# Covering the strand edges of SepF

The surface this binder covers runs between two exposed β-strand edges on SepF, a cell division protein from *Methanobrevibacter*, taking in a hydrophobic patch and a neighbouring loop. The 74-residue minibinder pairs its first and fourth strands with those edges and lays a helix over the patch.

The target sequence: MSFIDTLKRSLGFDEETREPVTSEYADDILENDFYIAPEQPFYEIILIRPRTVDDMDYVFDQIVEENNPVIVDLAFLENEGPDPFQMAGEKIKILRKEYKAEAISLCKGPDKNMIILTPPRIKIIKKE

The starting binder: NPPPQILRLRLVEYEIIDEDEDIIRYRHTFAVSLGPDKRVTLTVEIERDRNTGTTTIYFDDEPIIEKLLRLLRQ

A model of the two together, with the target as the first chain:
């Protein structure tokens, strides 16, 4: 059996790491750069209830930088008074006009005021 | 002042439910964990128009909105 032992030493894992694997690596490399998830436009939906107008900066970042839809409940700002509510509205207007976001009201009531904001090319249809 | 209530619902599952040469429709499930034994999921249908590249999110009116409100208040 020295022949088999010689084979194991020749295979020697001192040199096993080289050529037979290269073609498999090349195939793996060629397959690495296609998407497995079909046509996904976003991977998160963000929900936020802002407490200050500055919290709208997070909303802005999600729409412009992260490309995520954001559901915003404006009720807290609305209850703070007309000025914070109007300032939040102006930030939403900037998103719509300058960054082509869409804004759709989802519901409004005594203690809720929910709007969804979407990045460009994402639309919302509210059923019923 | 306490920080704002922010939830990040992450895509954990998707399913292609219909497809032809013009349109692809998905059922996406998003999820967030709120603590032990408290996981909330949101399932929405999404339609992509392959000709325009526009993606449409369909929300059911009452159940989805009430669920979203409950998440934000917690």

All structures and binding effects described here come from computational prediction, not laboratory measurement. Each trial makes substitutions in the running best, which is initially the starting binder.

## The rim and the paired strands

What should we expect from Q5Y with G53W? Predicted binding is comparable, so the starting design stays. Binder Tyr5 keeps glutamine's backbone hydrogen bond to target Arg49 and adds packing against Arg51, to no evident benefit. Binder Trp53, like the glycine before it, only grazes target Arg121.

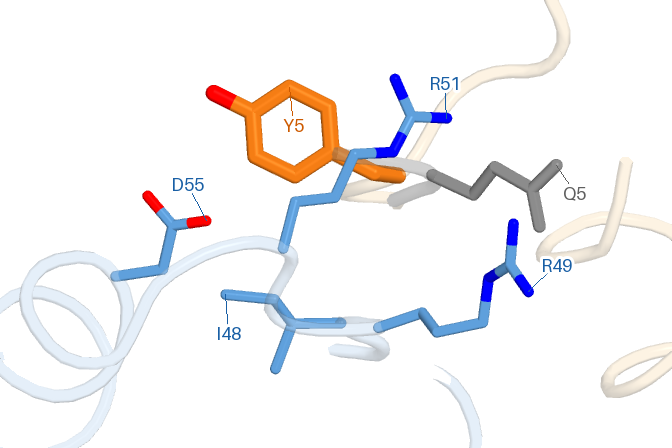
Q5Y, with the old side chain gray, the new one orange, and target Ile48, Arg49, Arg51 and Asp55 blue. In every panel, a dashed line is a polar contact in that particular model; the text goes by what most predictions agree on, which may be fewer bonds.

Do R50F and F59L help or hurt? They help predicted binding, and both are carried forward. Binder position 50 gives up its salt bridge to target Glu39. Binder Leu59 keeps the backbone bonds to target Ile125 and Lys127 and still touches Ile124, but no longer Ile116. Meanwhile, binder Ile65 moves from target Leu106 and Cys107 onto Ile71 and Met114. The smaller leucine may let the helix settle better, though neither substitution is tested alone.

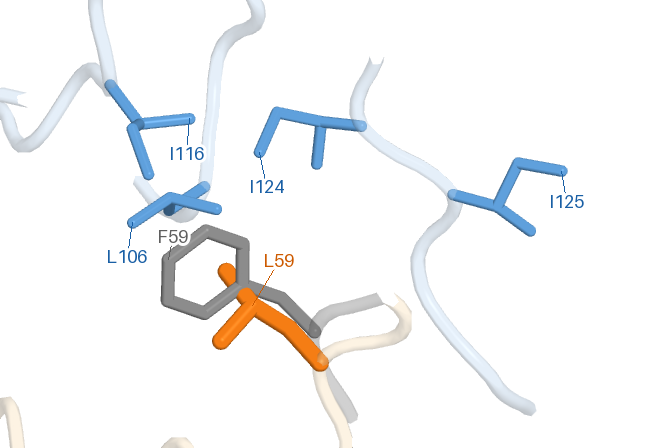
F59L near target Leu106, Ile116, Ile124 and Ile125, with the old binder overlaid on the new pose.

Do R10Q and T54V push affinity up or down? Neither, the prediction suggests, and they are dropped. Binder Gln10 trades a salt bridge with target Glu44 for a hydrogen bond, so the charge seems dispensable. Binder Val54 rests against target Lys123 as the similarly shaped threonine does.

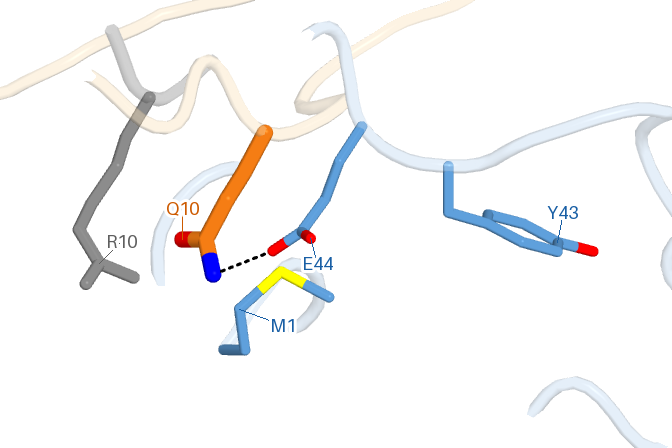
R10Q beside target Tyr43 and Glu44.

Does F30V with I65F bring stronger binding? No, modelled binding weakens, and the running best stands. Binder Phe30 lies against target Phe42, Glu44 and Ile45, whereas the shorter valine finds no lasting contact. Binder Phe65 leaves target Ile71 and Met114 for Leu106, and the pose shifts. Lost packing at either site could be responsible.

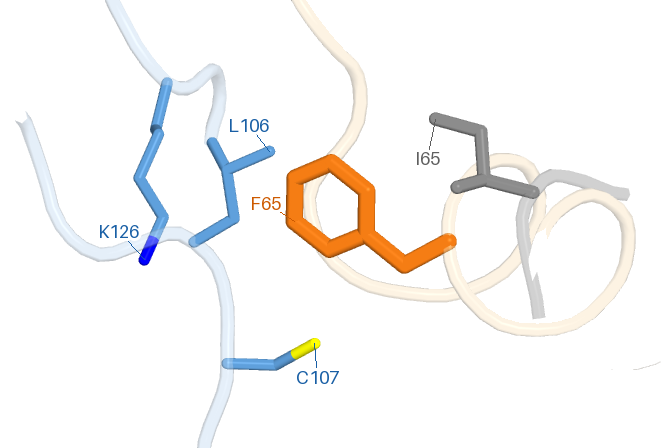
I65F near target Leu106, Cys107 and Lys126, with the old binder overlaid on the new pose.

## The target's loop and the adjoining edge

Would a variant with Y14E and H28Q bind better or worse? Worse, by prediction, so it is set aside. Binder Glu14 loses tyrosine's contact with target Pro38, and Gln28 hydrogen-bonds to target Tyr43 instead of Gln40. Binder Leu11 also loses its packing there, suggesting a looser hold on the loop.

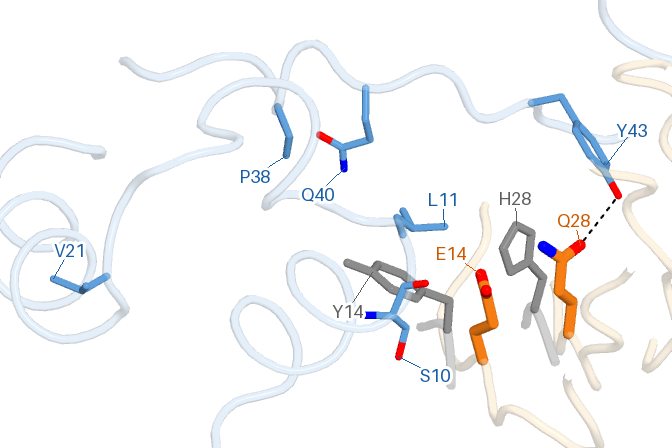
Y14E and H28Q with target Pro38, Gln40 and Tyr43.

How should L9Y with E15K fare? Binding is predicted to be greatly impaired, and neither is kept. Binder Leu9 bonds to the backbone of target Ile45 and nestles against Ile45 and Leu47. Tyrosine merely brushes that strand, and the pose shifts. Since binder position 15 has no stable contact before or after, a poorly fitting ring is the likelier cause.

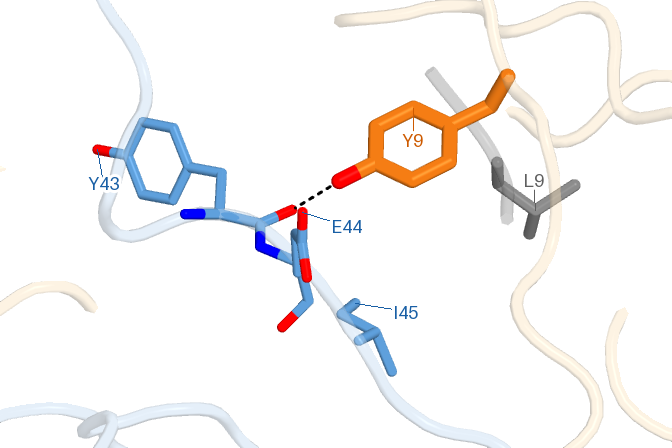
L9Y beside target Tyr43, Glu44 and Ile45, with the old binder overlaid on the new pose.

## The helix and the hydrophobic patch

Do E62L and L69M help or hurt? They help in the model, giving a new running best. Binder position 62 exchanges a salt bridge with target Lys126 for packing against Leu106. Binder Met69 keeps leucine's contacts with target Leu47, Asp73 and Met114 and also reaches Ile71. Both plausibly cover more nonpolar surface, but their contributions cannot be separated.

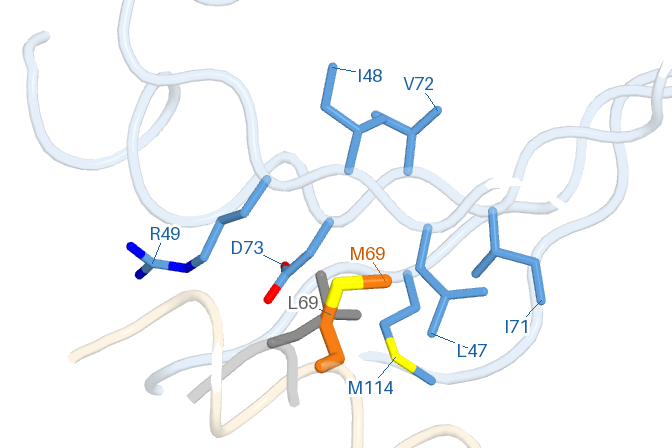
L69M among target Leu47, Ile71, Asp73 and Met114.

Which way do E13R and I65E move affinity? Sharply down, the prediction says, so both are discarded. Binder position 13 stays clear of the target. Binder Glu65 loses isoleucine's hold on target Ile71 and Met114 and only skims Cys107, probably because burying a charge against hydrophobic side chains is costly.

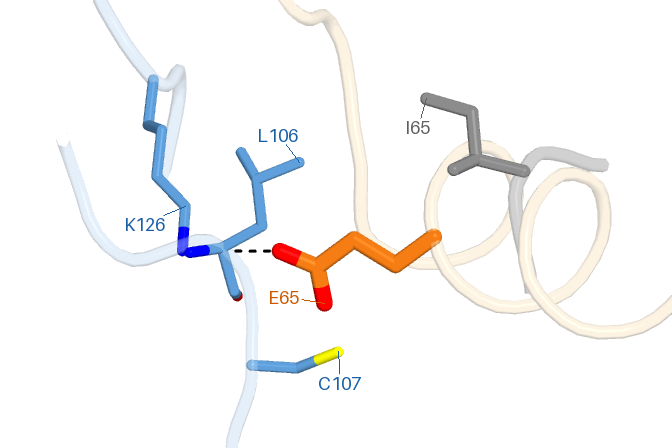
I65E near target Leu106, Cys107 and Lys126, with the old binder overlaid on the new pose.

## The binder's sheet against the loop

Do E13N and F30Y strengthen binding? No, computed binding matches the running best, which stays. Binder position 13 again makes no lasting contact. Binder Tyr30 preserves phenylalanine's packing with target Phe42, Glu44 and Ile45, which valine loses, suggesting that the ring matters and the hydroxyl adds little.

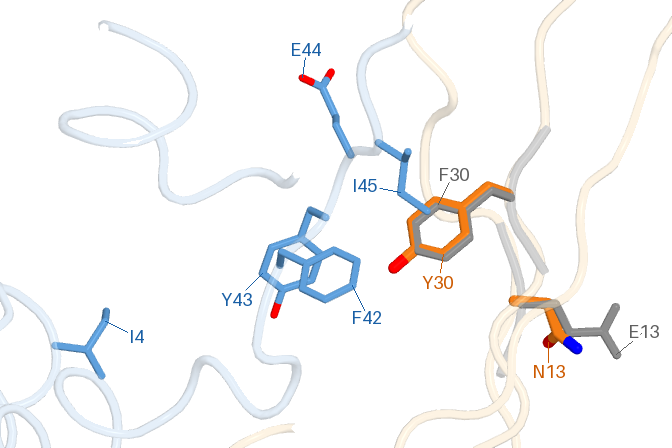
F30Y and E13N with target Phe42, Tyr43, Glu44 and Ile45.

Would L11V with T55W bind better or worse? About the same is the prediction, and neither is adopted. Binder Val11 retains the backbone bond and packing with target Tyr43 but loses Gln40. Binder Trp55 keeps threonine's strand pairing and its contact with target Pro41, while adding Glu39. With the backbone bonds intact, these sites appear tolerant.

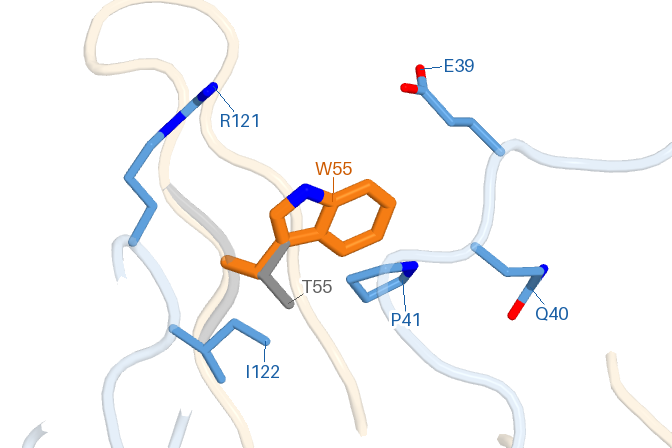
T55W near target Glu39, Pro41 and Arg121.

## The central strand and its neighbours

What is expected of E13D with M69F? Probably comparable binding, leaving the running best unchanged. Binder Asp13 gains only a glancing contact with target Lys8. Binder Phe69 adds target Ile48 to methionine's partners, but binder Leu72 loses target Leu47 and Ile48, so the ring may simply redistribute packing.

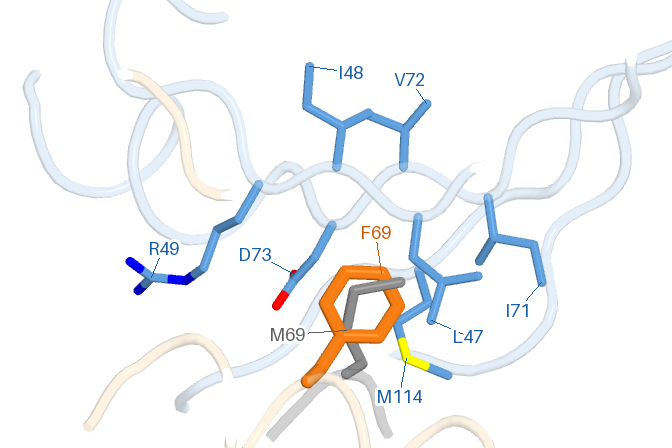
M69F among target Leu47, Ile48, Ile71, Asp73 and Met114.

Do L7M and R8L help or hurt? Neither, as modelled, and they are left behind. Binder Met7 keeps the backbone bond to target Leu47 and adds side-chain contact with it. Binder Leu8 still leans on target Ile46 but forfeits the salt bridge to Glu44. These effects may be small, or may cancel.

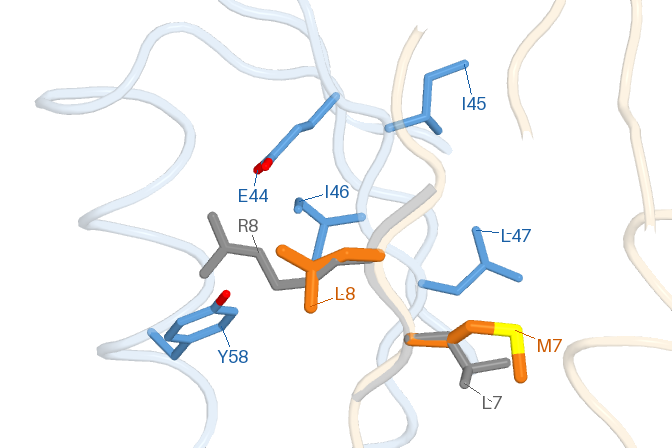
R8L and L7M along target Glu44, Ile46 and Leu47.

Do R48P and I65K send affinity up or down? Far down in the prediction, so the running best holds. Binder Pro48 loses arginine's contacts with target Glu39 and Pro41, and proline generally suits strands poorly. Binder Lys65 abandons target Ile71 and Met114, bonding to the Leu106 backbone and approaching the like-charged Lys126. The pose shifts, and either substitution could be to blame.

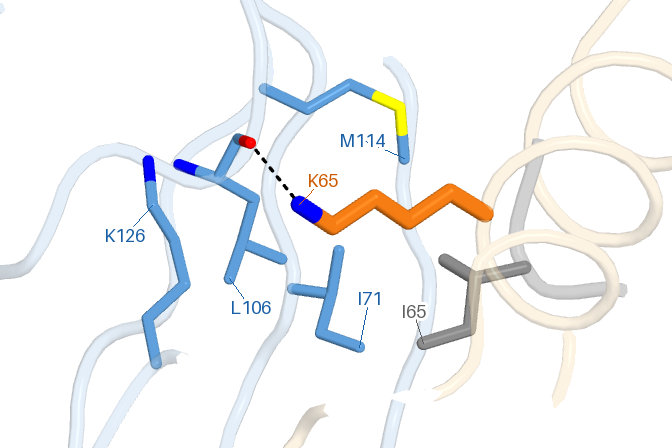
I65K with target Ile71, Leu106, Met114 and Lys126.

## Charges around the border

Does Y14R with Q74R tighten binding? No, predicted binding is level, and neither is retained. Binder Arg14 replaces tyrosine's packing against target Gln40 with a faint touch. Binder Arg74 gains a backbone hydrogen bond to target Arg51, and binder Arg73 a salt bridge to target Asp73. Competition from water may limit what such contacts offer.

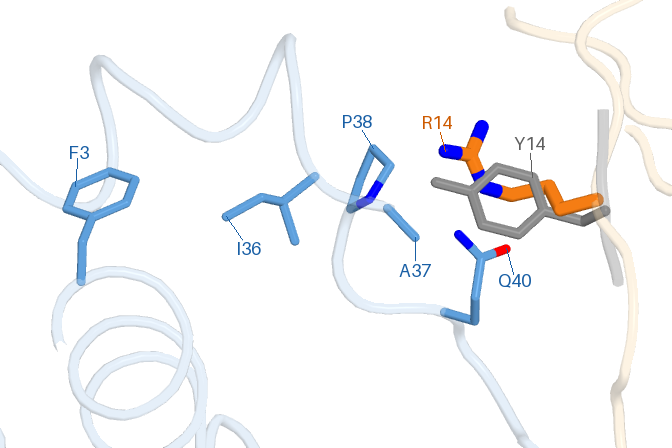
Y14R near target Ala37, Pro38 and Gln40.

Would Q5R with M69F bind better or worse? Neither, by the model's estimate, so the design stays put. Binder Arg5 keeps the backbone bond to target Arg49 but brings positive charge near Arg51. Binder Phe69 additionally reaches target Ile48 and Arg49, again without a net gain.

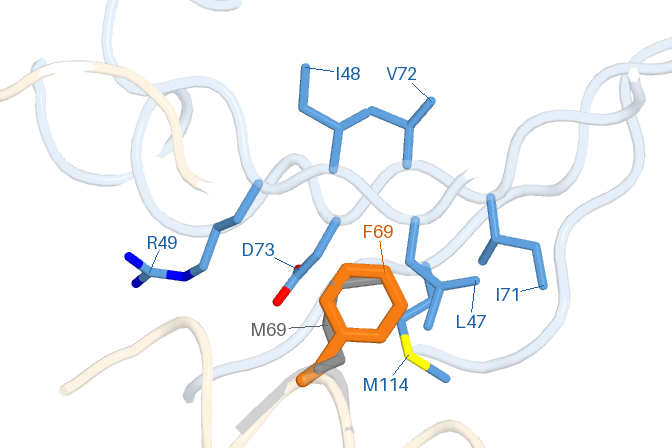
M69F with target Leu47, Ile48, Arg49, Ile71 and Met114.

What is the outlook for R10M with T54E? Binding is expected to be comparable, and both are dropped. Binder Met10 lies against target Glu44 without arginine's salt bridge, echoing the glutamine result. Binder Glu54 largely loses threonine's contact with target Lys123, apparently at little cost.

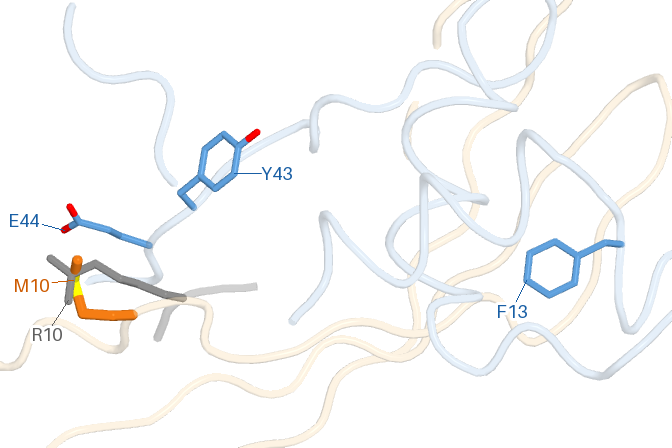
R10M beside target Tyr43 and Glu44.

Do T55N and R73K help or hurt? Neither, according to the prediction, and the running best remains. Binder Asn55 preserves the backbone bonds to target Arg121 and Lys123 and the contact with Pro41. Binder Lys73, like arginine, forms a salt bridge with target Asp111 while sitting near the positive Arg49. Its added bond to the Asp111 backbone brings no clear advantage.

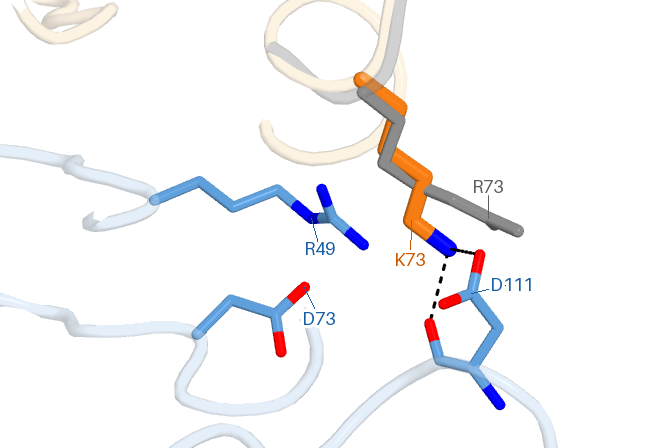
R73K with target Arg49, Asp73 and Asp111.

## The flanks of the hydrophobic patch

Do R48E and L59W raise or lower affinity? They lower the computed affinity and are not kept. Binder Glu48 still touches target Pro41 but loses the hydrogen bond to the Glu39 backbone. Binder Trp59 keeps its strand pairing and adds target Ile124 to leucine's current partner, Leu106, while binder Ile65 loses target Met114. The lost bond or crowding by tryptophan could explain the decline.

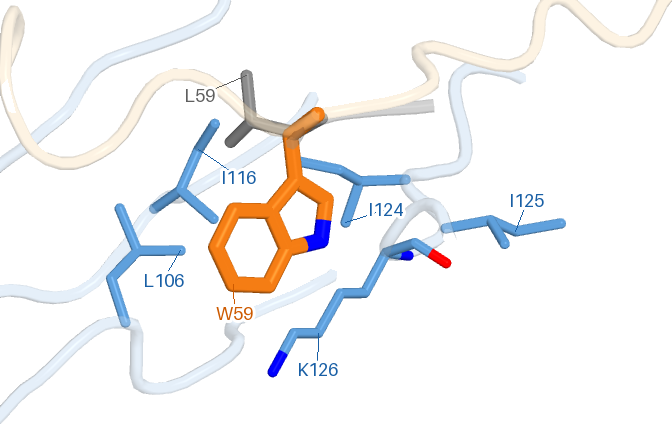
L59W among target Leu106, Ile116 and Ile124.

Does H28E with L72A produce stronger binding? No, predicted binding weakens, and the pair is rejected. Binder Leu72 spans target Leu47, Ile48 and Arg49, which alanine seems too short to reach. Binder Glu28 switches from target Gln40 to Tyr43, and binder Leu11 loses its backbone bond and packing there. Either disruption could matter.

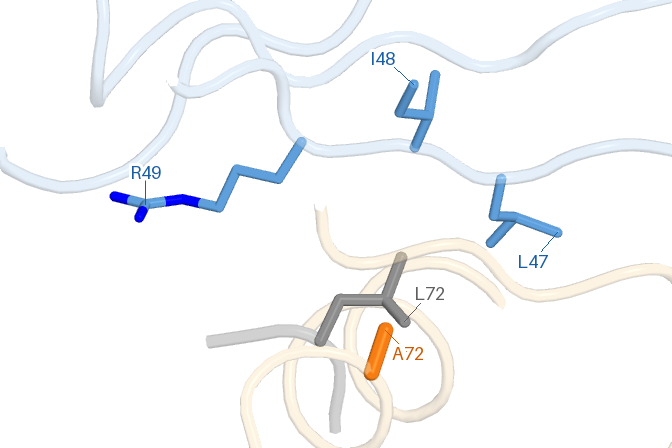
L72A opposite target Leu47, Ile48 and Arg49.

## What SepF wants from a binder

The overall best design carries R50F, F59L, E62L and L69M, and is predicted to bind far better than the start.

Its sequence: NPPPQILRLRLVEYEIIDEDEDIIRYRHTFAVSLGPDKRVTLTVEIERDFNTGTTTIYLDDLPIIEKLMRLLRQ

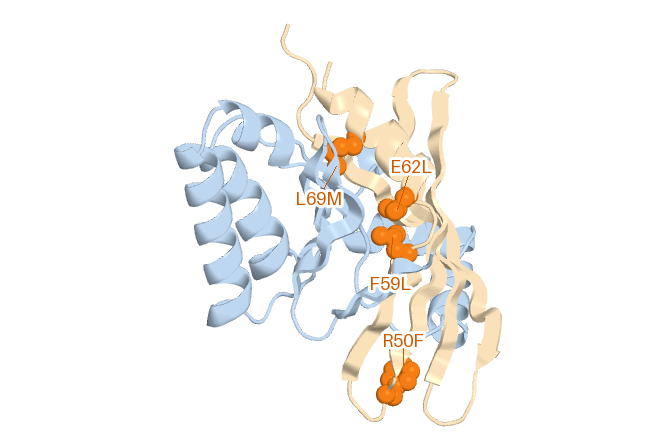
The final complex, with the target pale blue, the binder pale orange, and side chains that differ from the start as orange spheres.

The predictions favor backbone pairing along both edges: binder positions 7, 9 and 11 with target Leu47, Ile45 and Tyr43, and binder positions 55, 57 and 59 with the target stretch from Arg121 to Lys127.

Between those edges, they favor well-fitted hydrophobic side chains over target Leu47, Ile71, Leu106 and Met114. On the binder, that means leucine at 9, 59, 62 and 72, isoleucine at 65, and methionine or phenylalanine at 69. Near the target's loop, they favor an aromatic ring at binder position 30, histidine at 28 and arginine at 48. Binder positions 5, 8, 10, 54 and 55 appear more forgiving.

Because substitutions come in pairs, these preferences are inferences. They argue against a charge at binder position 65, bulky rings at 9, 59 or 65, and shortened side chains at 30 or 72. Extra polar contacts around the border bring little predicted reward.